Side-chain replacements in a nanobody against a Moorena DUF4168 protein

The target was a DUF4168 domain-containing protein from an unclassified Moorena.

Target sequence: MVGCSSSPDPDPTAAIPTVASSEVKSQELKNYAKAVLAIDQNRQGVYEDIQELTKDKDKIVPEINCTQVKTIAALRRNIRDLAVNYCNRSKTIAESHDLTISRFNSITVSAQSDQKLQRRIHNELVRLQQN

Starting nanobody, numbered sequentially like the target: EVQLVESGGGLVQPGGSLRLSCAASGSTFRYFSGAWYRQAPGKGRELVAGIDFFRSTKYADSVKGRFTISRDNAKNTLYLQMNSLRPEDTAVYYCAFSNSLTVTPDGRVYWGQGTLVTVSS

Predicted complex (target, then binder):
């Protein structure tokens, strides 16, 4: 999951390669959706834990971006530990569904600007929740 | 019937804080993008903050660093934490859920009725 903004300096976190909707075949789309659902279940719990650690409604709960190592390293230690664990588990989940983390991230980034791919993913997520 | 109910608006002095909530019922929106819009008197409705299914966020330039959007899918609720409030933040605030994974979708949009935020000294 990436929400990067451009910087004037070259950055080793440079843009993740995108893929066209047509390059994501039906089985890969299904695998991606299964991985996203499993990651989402873990993500909900991680954000609940972070919210509990802050306990103050005025505190900003940081966005966790697993492709942005510097932003994770800058987190307060107990929140950083949760974020690192979440990112490691997310990688394992993607790999268990026949996706490299690189490919998983490319599909995720592409869906943010490709409405056809986004719709295909959304439809598959709805289908999977119905069993 | 899908219903979105905003709460948390009110009168607050400049520099103060408010937390807006948007409780959804009648359907789950965990796979939807969520957003807060606002409309000041005599002006159009503008996007304030959005959060997608992946928890990626976007903000209007005028609120960056002061406002934080969040969501709790278990409670089917969208939040807007508003800090360092200014008189120009005075508006009716509306929550929205869109039938799309991202904040700028072409999907169907569900709107709340709005909650008034007044920032005055």
């Amino acid at each position: 999951m990436v929400g990067c903004s451009s910087s004037p300096d070259p950055d080793p976190t440079a843009a993740i390669p995108t893929v066209a909707s047509s390059e994501v075949k039906s089985q890969e789309l299904k695998n991606y959706a299964k991985a996203v659902l499993a990651i989402d279940q873990n993500r909900q719990g991680v954000y609940e834990d972070i919210q509990e650690l802050t306990k103050d409604k005025d505190k900003i709960v940081p966005e966790i971006n697993c492709t942005q190592v510097k932003t994770i390293a800058a987190l307060r230690r107990n929140i950083r530990d949760l974020a690192v664990n979440y990112c490691n588990r997310s990688k394992t989940i993607a790999e268990s569904h026949d996706l490299t983390i690189s490919r998983f991230n490319s599909i995720t980034v592409s869906a943010q600007s490709d409405q056809k791919l986004q719709r295909r993913i959304h439809n598959e997520l709805v289908r999977l929740q119905q069993n | 019937e899908v219903q979105l109910v905003e709460s948390g608006g009110g009168l607050v002095q400049p520099g103060g804080s408010l937390r807006l909530s948007c409780a959804a019922s009648g359907s789950t929106f965990r796979y939807f993008s969520g957003a807060w819009y606002r409309q000041a008197p005599g002006k159009g409705r503008e996007l304030v903050a959005g959060i997608d299914f992946f928890r990626s966020t976007k903000y209007a330039d005028s609120v960056k660093g002061r406002f934080t959007i969040s969501r709790d899918n278990a409670k089917n609720t969208l939040y807007l934490q508003m800090n360092s409030l200014r008189p120009e933040d005075t508006a009716v605030y509306y929550c929205a859920f869109s039938n799309s994974l991202t904040v700028t979708p072409d999907g169907r949009v569900y709107w709340g009725q709005g909650t008034l935020v007044t920032v005055s000294s």

All structures and binding outcomes described here were predicted by a model, and none was measured.

The first variant, R55E+S100T+G107T, was inferior to the starting design by the score. In the binder's CDR2, Arg55 had rested against target Arg43 and hydrogen-bonded to target Gln44. In CDR3, Ser100 had hydrogen-bonded to target Gln118, while Gly107 only grazed target Arg119. The variant could not be placed reliably, so its new contacts were unknown and no single replacement could be blamed.

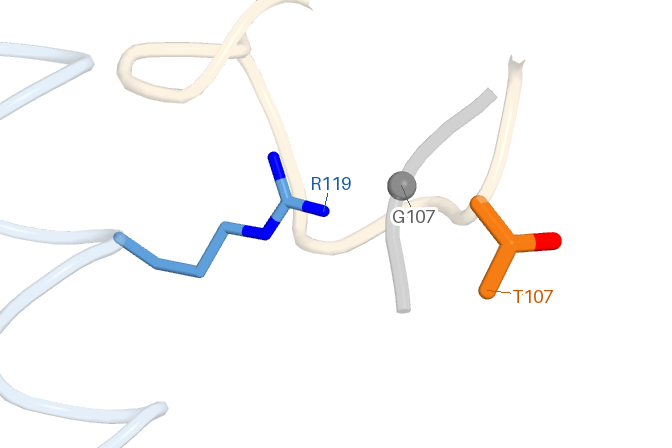
G107T near target Arg119, overlaid on the earlier pose, with the old side chain gray, the new one orange and target residues blue. Throughout, dashed lines are the polar contacts of just the one model drawn; only those that persist from model to model count as bonds in the text.

L101Y, made alone in the starting design, had a negative predicted effect. Leu101 of CDR3 had nestled among the target's helical residues Gln118, Ile121, His122 and Leu125, with a hydrogen bond from its backbone to Gln118. Tyrosine gave no dependable pose. Its longer, rigid ring and polar hydroxyl probably suited this space less well than leucine did.

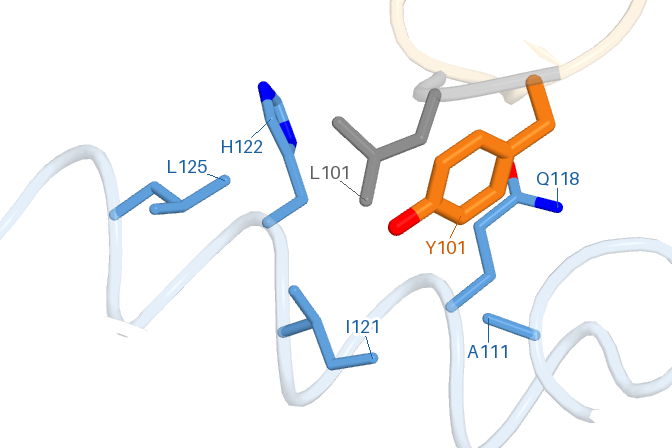
L101Y overlaid on the earlier pose, among target Ala111, Gln118, Ile121, His122 and Leu125.

By the score, Y31Q+S56I+N99S+S100W was also inferior to the start. Binder Tyr31, in CDR1, had lain against target Leu37, Leu125 and Gln129. Binder Asn99 and Ser100 had hydrogen-bonded to target Arg119 and Gln118, respectively, whereas Ser56 made little contact. Losing an aromatic ring at 31 or adding bulk at 100 might have done the harm, but the modelled complex was too uncertain to tell.

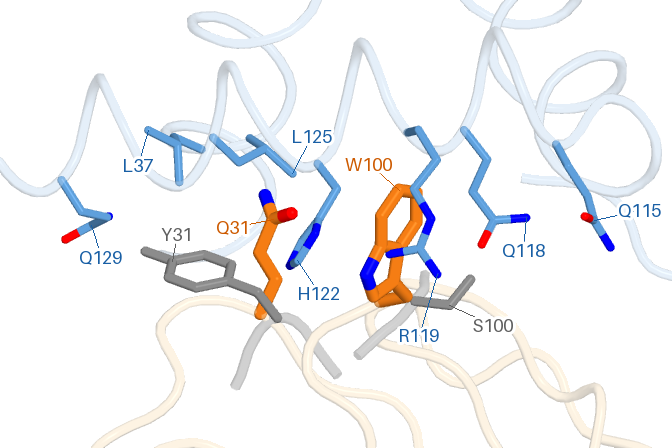
S100W and Y31Q overlaid on the earlier pose, near target Leu37, Gln118, Arg119, Leu125 and Gln129.

The predicted effect of Y31F+R55H+S100T+G107S was positive, and this variant became the best design so far. Binder Phe31 gave up the hydrogen bond to target Gln129 but kept the ring's packing and added target Val126, suggesting that this largely nonpolar patch needed no hydroxyl. Binder His55 exchanged a hydrogen bond to target Gln44 for one to Arg43 and also met target Tyr47. Binder Thr100 lost the bond to target Gln118, and Ser107 made no lasting contact. Elsewhere, binder Arg30 bonded to target Gln129 and binder Thr104 reached target Gln115. All four replacements were carried forward, and the credit belonged to the set.

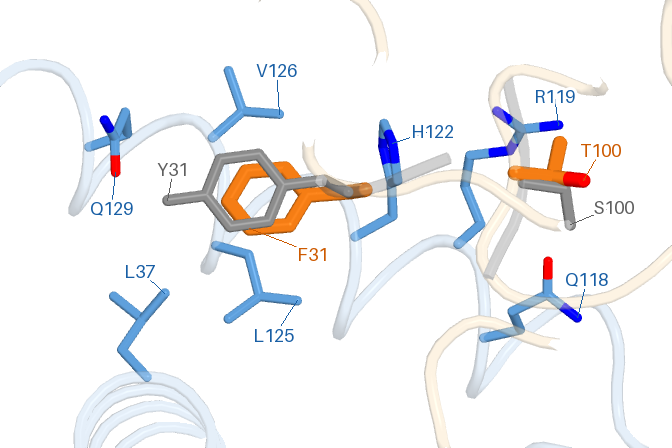
Y31F and S100T with target Leu37, Gln118, Arg119, His122, Leu125, Val126 and Gln129.

D52T proved inferior by the score to this new design. Asp52 of CDR2 had only brushed target Gln112, and threonine had no steady partner, yet the pose shifted. Some new packing appeared, while binder Thr57 lost its hydrogen bond to target Glu63 and binder Leu101 its packing against target Gln118. The aspartate may therefore have helped to shape its loop.

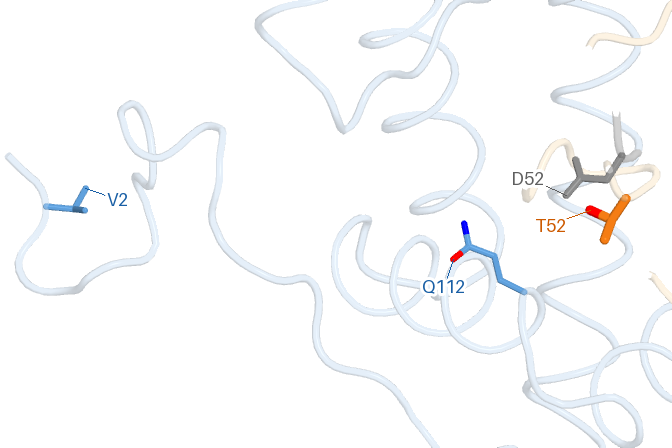
D52T with target Val2 and Gln112.

F32Y+G34M+V103P was superior by the score and became the best design so far. None of these binder positions, two in CDR1 and one in CDR3, held a steady target contact before or after. Nearby, however, binder Phe31 gained packing against target His122, Phe53 against target Leu125 and Phe54 against target Ala111, although the bond from Arg30 to target Gln129 disappeared. Removing a glycine and adding a proline both restrict a backbone, so the set may have steadied the loops that presented these rings.

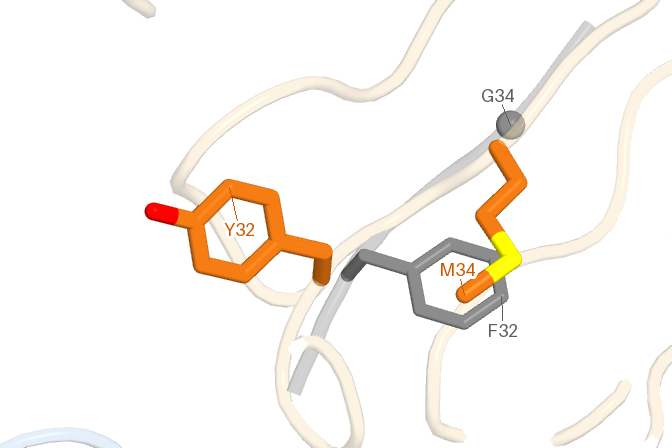
F32Y and G34M in the binder, with no target residue close enough to be drawn.

R30N had a strongly negative predicted effect. Arg30 of CDR1 had formed a salt bridge with Asp40 on a target helix. The shorter, neutral asparagine instead hydrogen-bonded to the backbone of target Met1 and Ile64, with the nanobody in a different pose. This suggested that the charge pair helped to set the orientation of the whole binder.

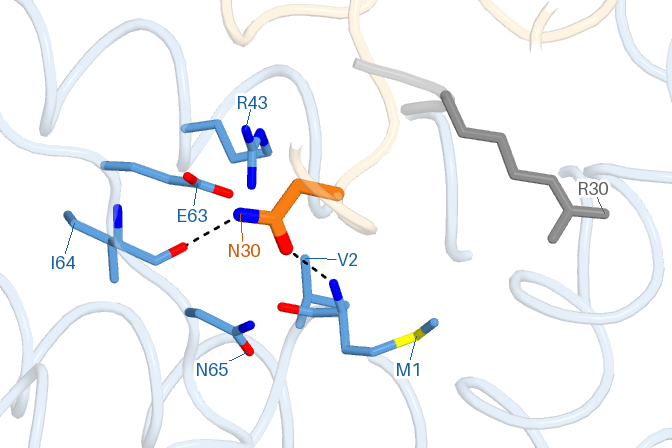
R30N with the old binder overlaid on the new pose, near target Met1, Arg43, Glu63 and Ile64.

The variant R30Y+F31H+F53N+T104H was far inferior by the score. It removed the salt bridge to target Asp40 and put more polar side chains where binder Phe31 and Phe53 had covered target Val36, Leu37, Leu125 and Val126. It also replaced binder Thr104, which had leaned on target Gln115. No credible complex emerged, and the likely costs of lost charge and lost nonpolar packing could not be separated.

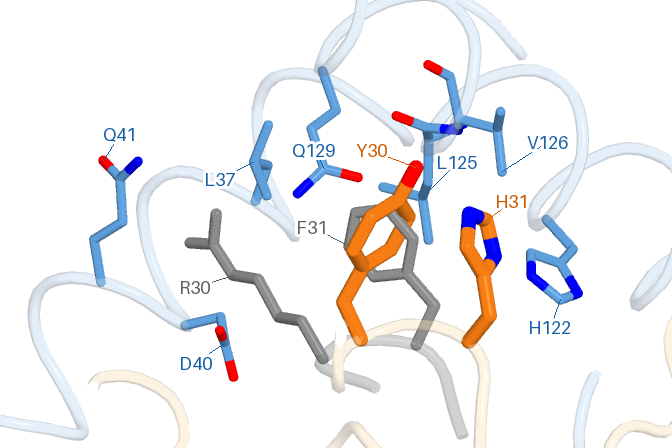
F31H and R30Y overlaid on the earlier pose, near target Leu37, Asp40, His122, Leu125 and Val126.

For R30K+F54K+H55W, the predicted effect was large and negative. Binder Phe54 had sat among target Val36, Thr108, Ala111 and Gln112, uncharged surroundings in which a lysine would probably be costly to bury. Binder Lys30 kept a positive charge but lacked the guanidinium group that had paired with target Asp40, and Trp55 added bulk where histidine had met target Arg43. With no trustworthy pose, each remained only a possible cause.

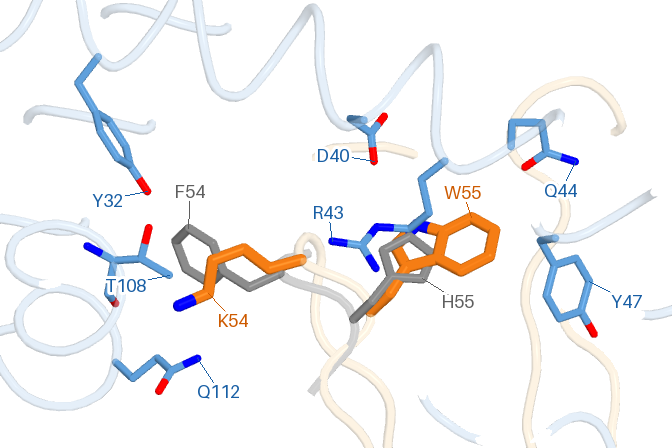
F54K and H55W overlaid on the earlier pose, near target Tyr32, Arg43, Tyr47, Thr108 and Gln112.

F54L+T57L+L101G likewise came out far inferior by the score. Leucine removed the ring at binder position 54, and at 57 it could not supply the hydroxyl of the threonine that had bonded to target Glu63. Glycine at 101 left no side chain to lie against target Ile121, His122 and Leu125. The placement became uncertain, plausibly because CDR2 and CDR3 lost support together.

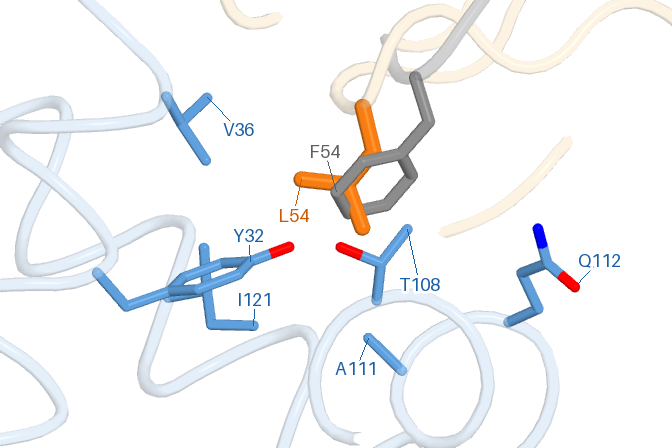
F54L with target Tyr32, Val36, Thr108, Ala111, Gln112 and Ile121.

On its own, F54V had a strongly negative predicted effect. Where phenylalanine had reached target Val36, Thr108, Ala111 and Gln112, valine retained only Thr108. The loss spread to other loops, as binder Phe31 parted from target His122 and Val126, and binder Leu101 from target Leu125. Nonpolar character was apparently not enough at position 54, where the reach of the side chain also seemed to matter.

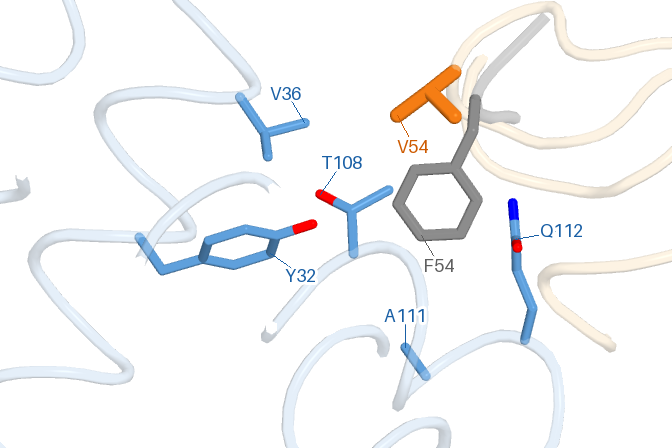
F54V with target Tyr32, Val36, Thr108, Ala111 and Gln112.

R30S was inferior by the score to the best design so far. The salt bridge to target Asp40 gave way to a hydrogen bond between binder Ser30 and the backbone of target Met1, again in a different pose. Two neutral polar replacements had now behaved similarly, strengthening the inference that this position needed a long, positively charged side chain.

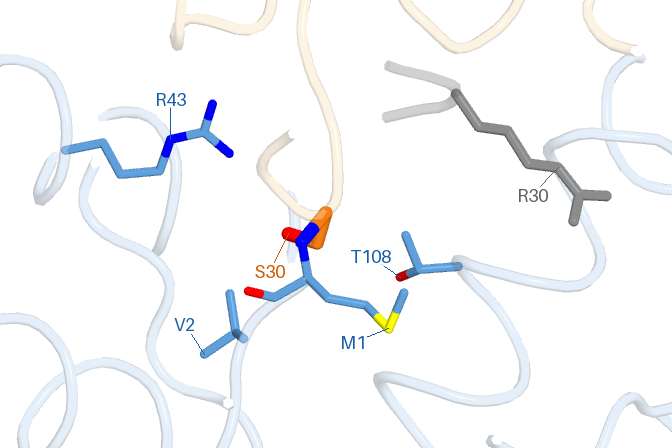
R30S with the old binder overlaid on the new pose, near target Met1, Val2, Arg43 and Thr108.

A large negative predicted effect followed from F54D+H55T+S56R+L101K. Binder Phe54 and Leu101 had covered nonpolar target residues including Val36, Ala111, Ile121 and Leu125, and both were now charged. Binder His55 had rested on target Arg43, while Ser56 had only skimmed target Glu63 and Gln112. The cost of stripping water from the new charges was a plausible explanation, though no reliable structure was available to support it.

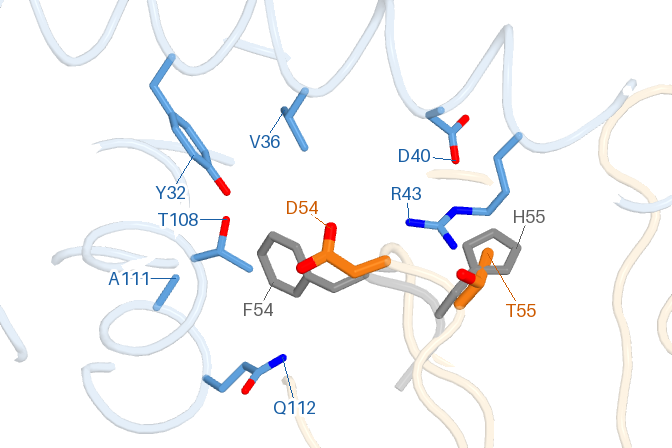
F54D and H55T overlaid on the earlier pose, near target Val36, Asp40, Arg43, Thr108 and Ala111.

L101Y, now made in the best design so far, was far inferior by the score. Binder Leu101 had still occupied its place among target Gln118, Ile121, His122 and Leu125, and tyrosine again left the complex unresolved. The replacements accumulated elsewhere had apparently done nothing to accommodate the ring.

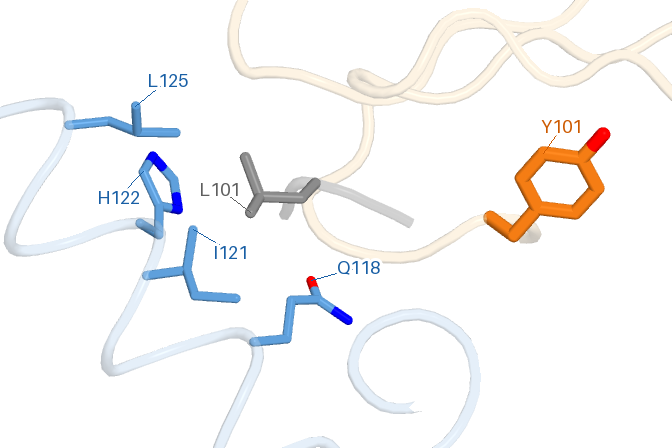
L101Y overlaid on the earlier pose, among target Gln118, Ile121, His122 and Leu125.

T28S had a positive predicted effect and was carried forward. Thr28 of CDR1 had made only glancing contact with target Gln129, and serine, smaller by a methyl group, made none that persisted. A hydrogen bond appeared between binder framework residue Arg19 and the backbone of Lys59 in a target loop. The contacts at position 28 itself did not explain the gain.

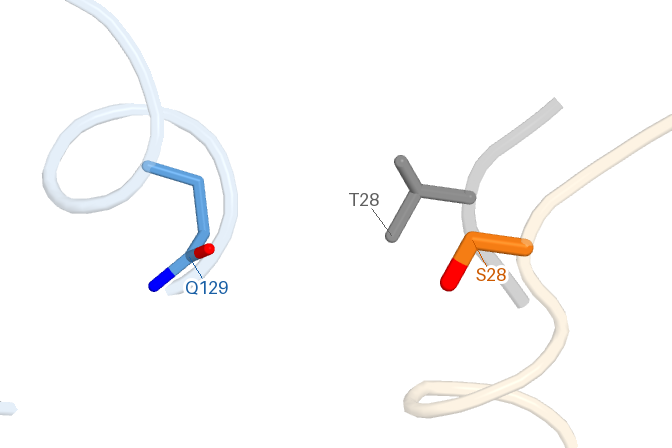
T28S with target Gln129.

Against this updated design, R30S+F31Y+S107D was far inferior by the score. It removed the salt bridge to target Asp40, restored a hydroxyl to the ring facing target Leu37, Leu125 and Val126, and added a charge at binder position 107, which had no steady partner. The model found no convincing pose. R30S had been unfavorable alone and probably contributed, but the shares of the other replacements were unknown.

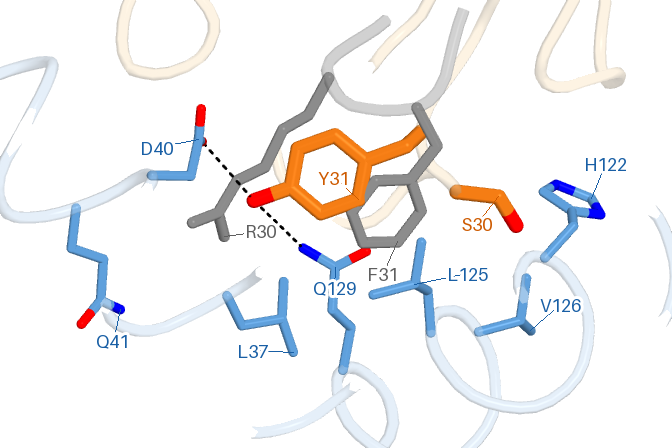
F31Y and R30S with target Leu37, Asp40, His122, Leu125, Val126 and Gln129.

The predicted effect of F54W+H55G+N99E+T100I was strongly negative. Binder Phe54 had by now fitted against target Tyr32, Val36, Thr108 and Ala111, while His55 touched target Arg43 and hydrogen-bonded to target Glu63. Binder Asn99 and Thr100 had been marginal to the interface. Tryptophan may have been too large, or glycine may have loosened CDR2, but the variant's placement was too doubtful to decide.

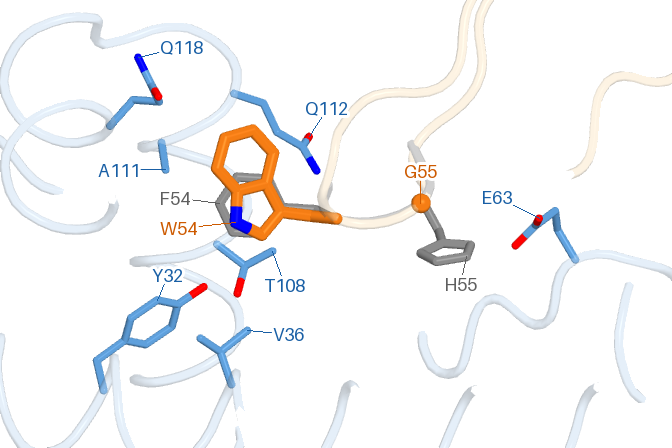
F54W and H55G overlaid on the earlier pose, near target Tyr32, Val36, Glu63, Thr108 and Ala111.

N99D was about level by the score, and the best design so far was retained. Asparagine and aspartate at this CDR3 position both merely grazed target His122. A change of charge with little change of shape seemed to be tolerated where contact was so light.

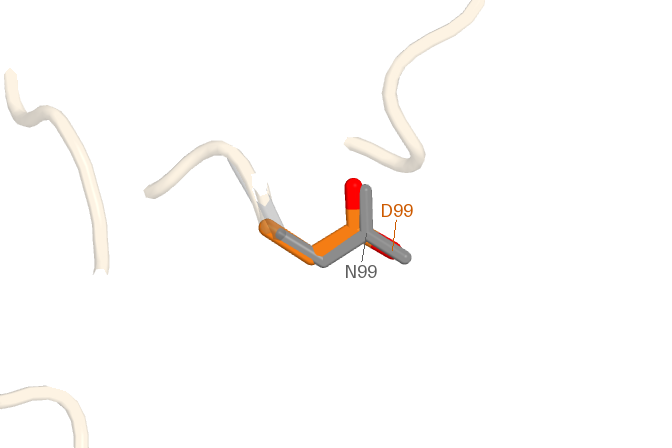
N99D in the binder, with no target residue close enough to be drawn.

The overall best design carried T28S+Y31F+F32Y+G34M+R55H+S100T+V103P+G107S. It was far superior to the starting nanobody by the score, and its interface was predicted with confidence.

Final sequence: EVQLVESGGGLVQPGGSLRLSCAASGSSFRFYSMAWYRQAPGKGRELVAGIDFFHSTKYADSVKGRFTISRDNAKNTLYLQMNSLRPEDTAVYYCAFSNTLTPTPDSRVYWGQGTLVTVSS

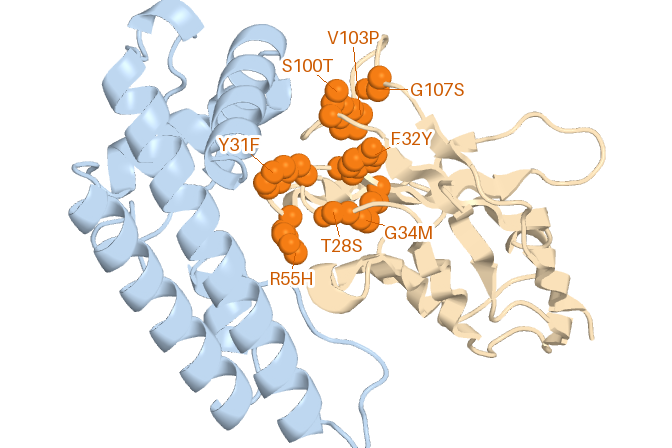
The whole final complex, with the target pale blue, the binder pale orange and side chains that differ from the start as orange spheres.

Against this target, the predictions favored a salt bridge beside a group of closely fitted nonpolar side chains. Binder position 30 called for arginine, paired with target Asp40. Phenylalanine was favored at 31 against target Leu37, His122, Leu125 and Val126, at 53 against target Val36 and Leu125, and at 54 against target Tyr32, Val36, Thr108 and Ala111. Leucine suited position 101, beside target Gln118, Ile121, His122 and Leu125. Single replacements supported the choices at 30, 54 and 101, whereas those at 31 and 53 rested on contacts and combined replacements.

Around this core, the favored design placed polar residues: binder His55 and Thr57 by target Glu63, Asp106 in a salt bridge with target Arg119, and framework Arg19 and Asp72 hydrogen-bonded to target Lys59 and Gln44. Binder positions with little direct contact also counted, with the predictions favoring Ser28, Asp52 and the set of Tyr32, Met34 and Pro103. They disfavored short neutral residues at 30, valine at 54, tyrosine at 101, and combinations that put charged or polar side chains into the nonpolar core.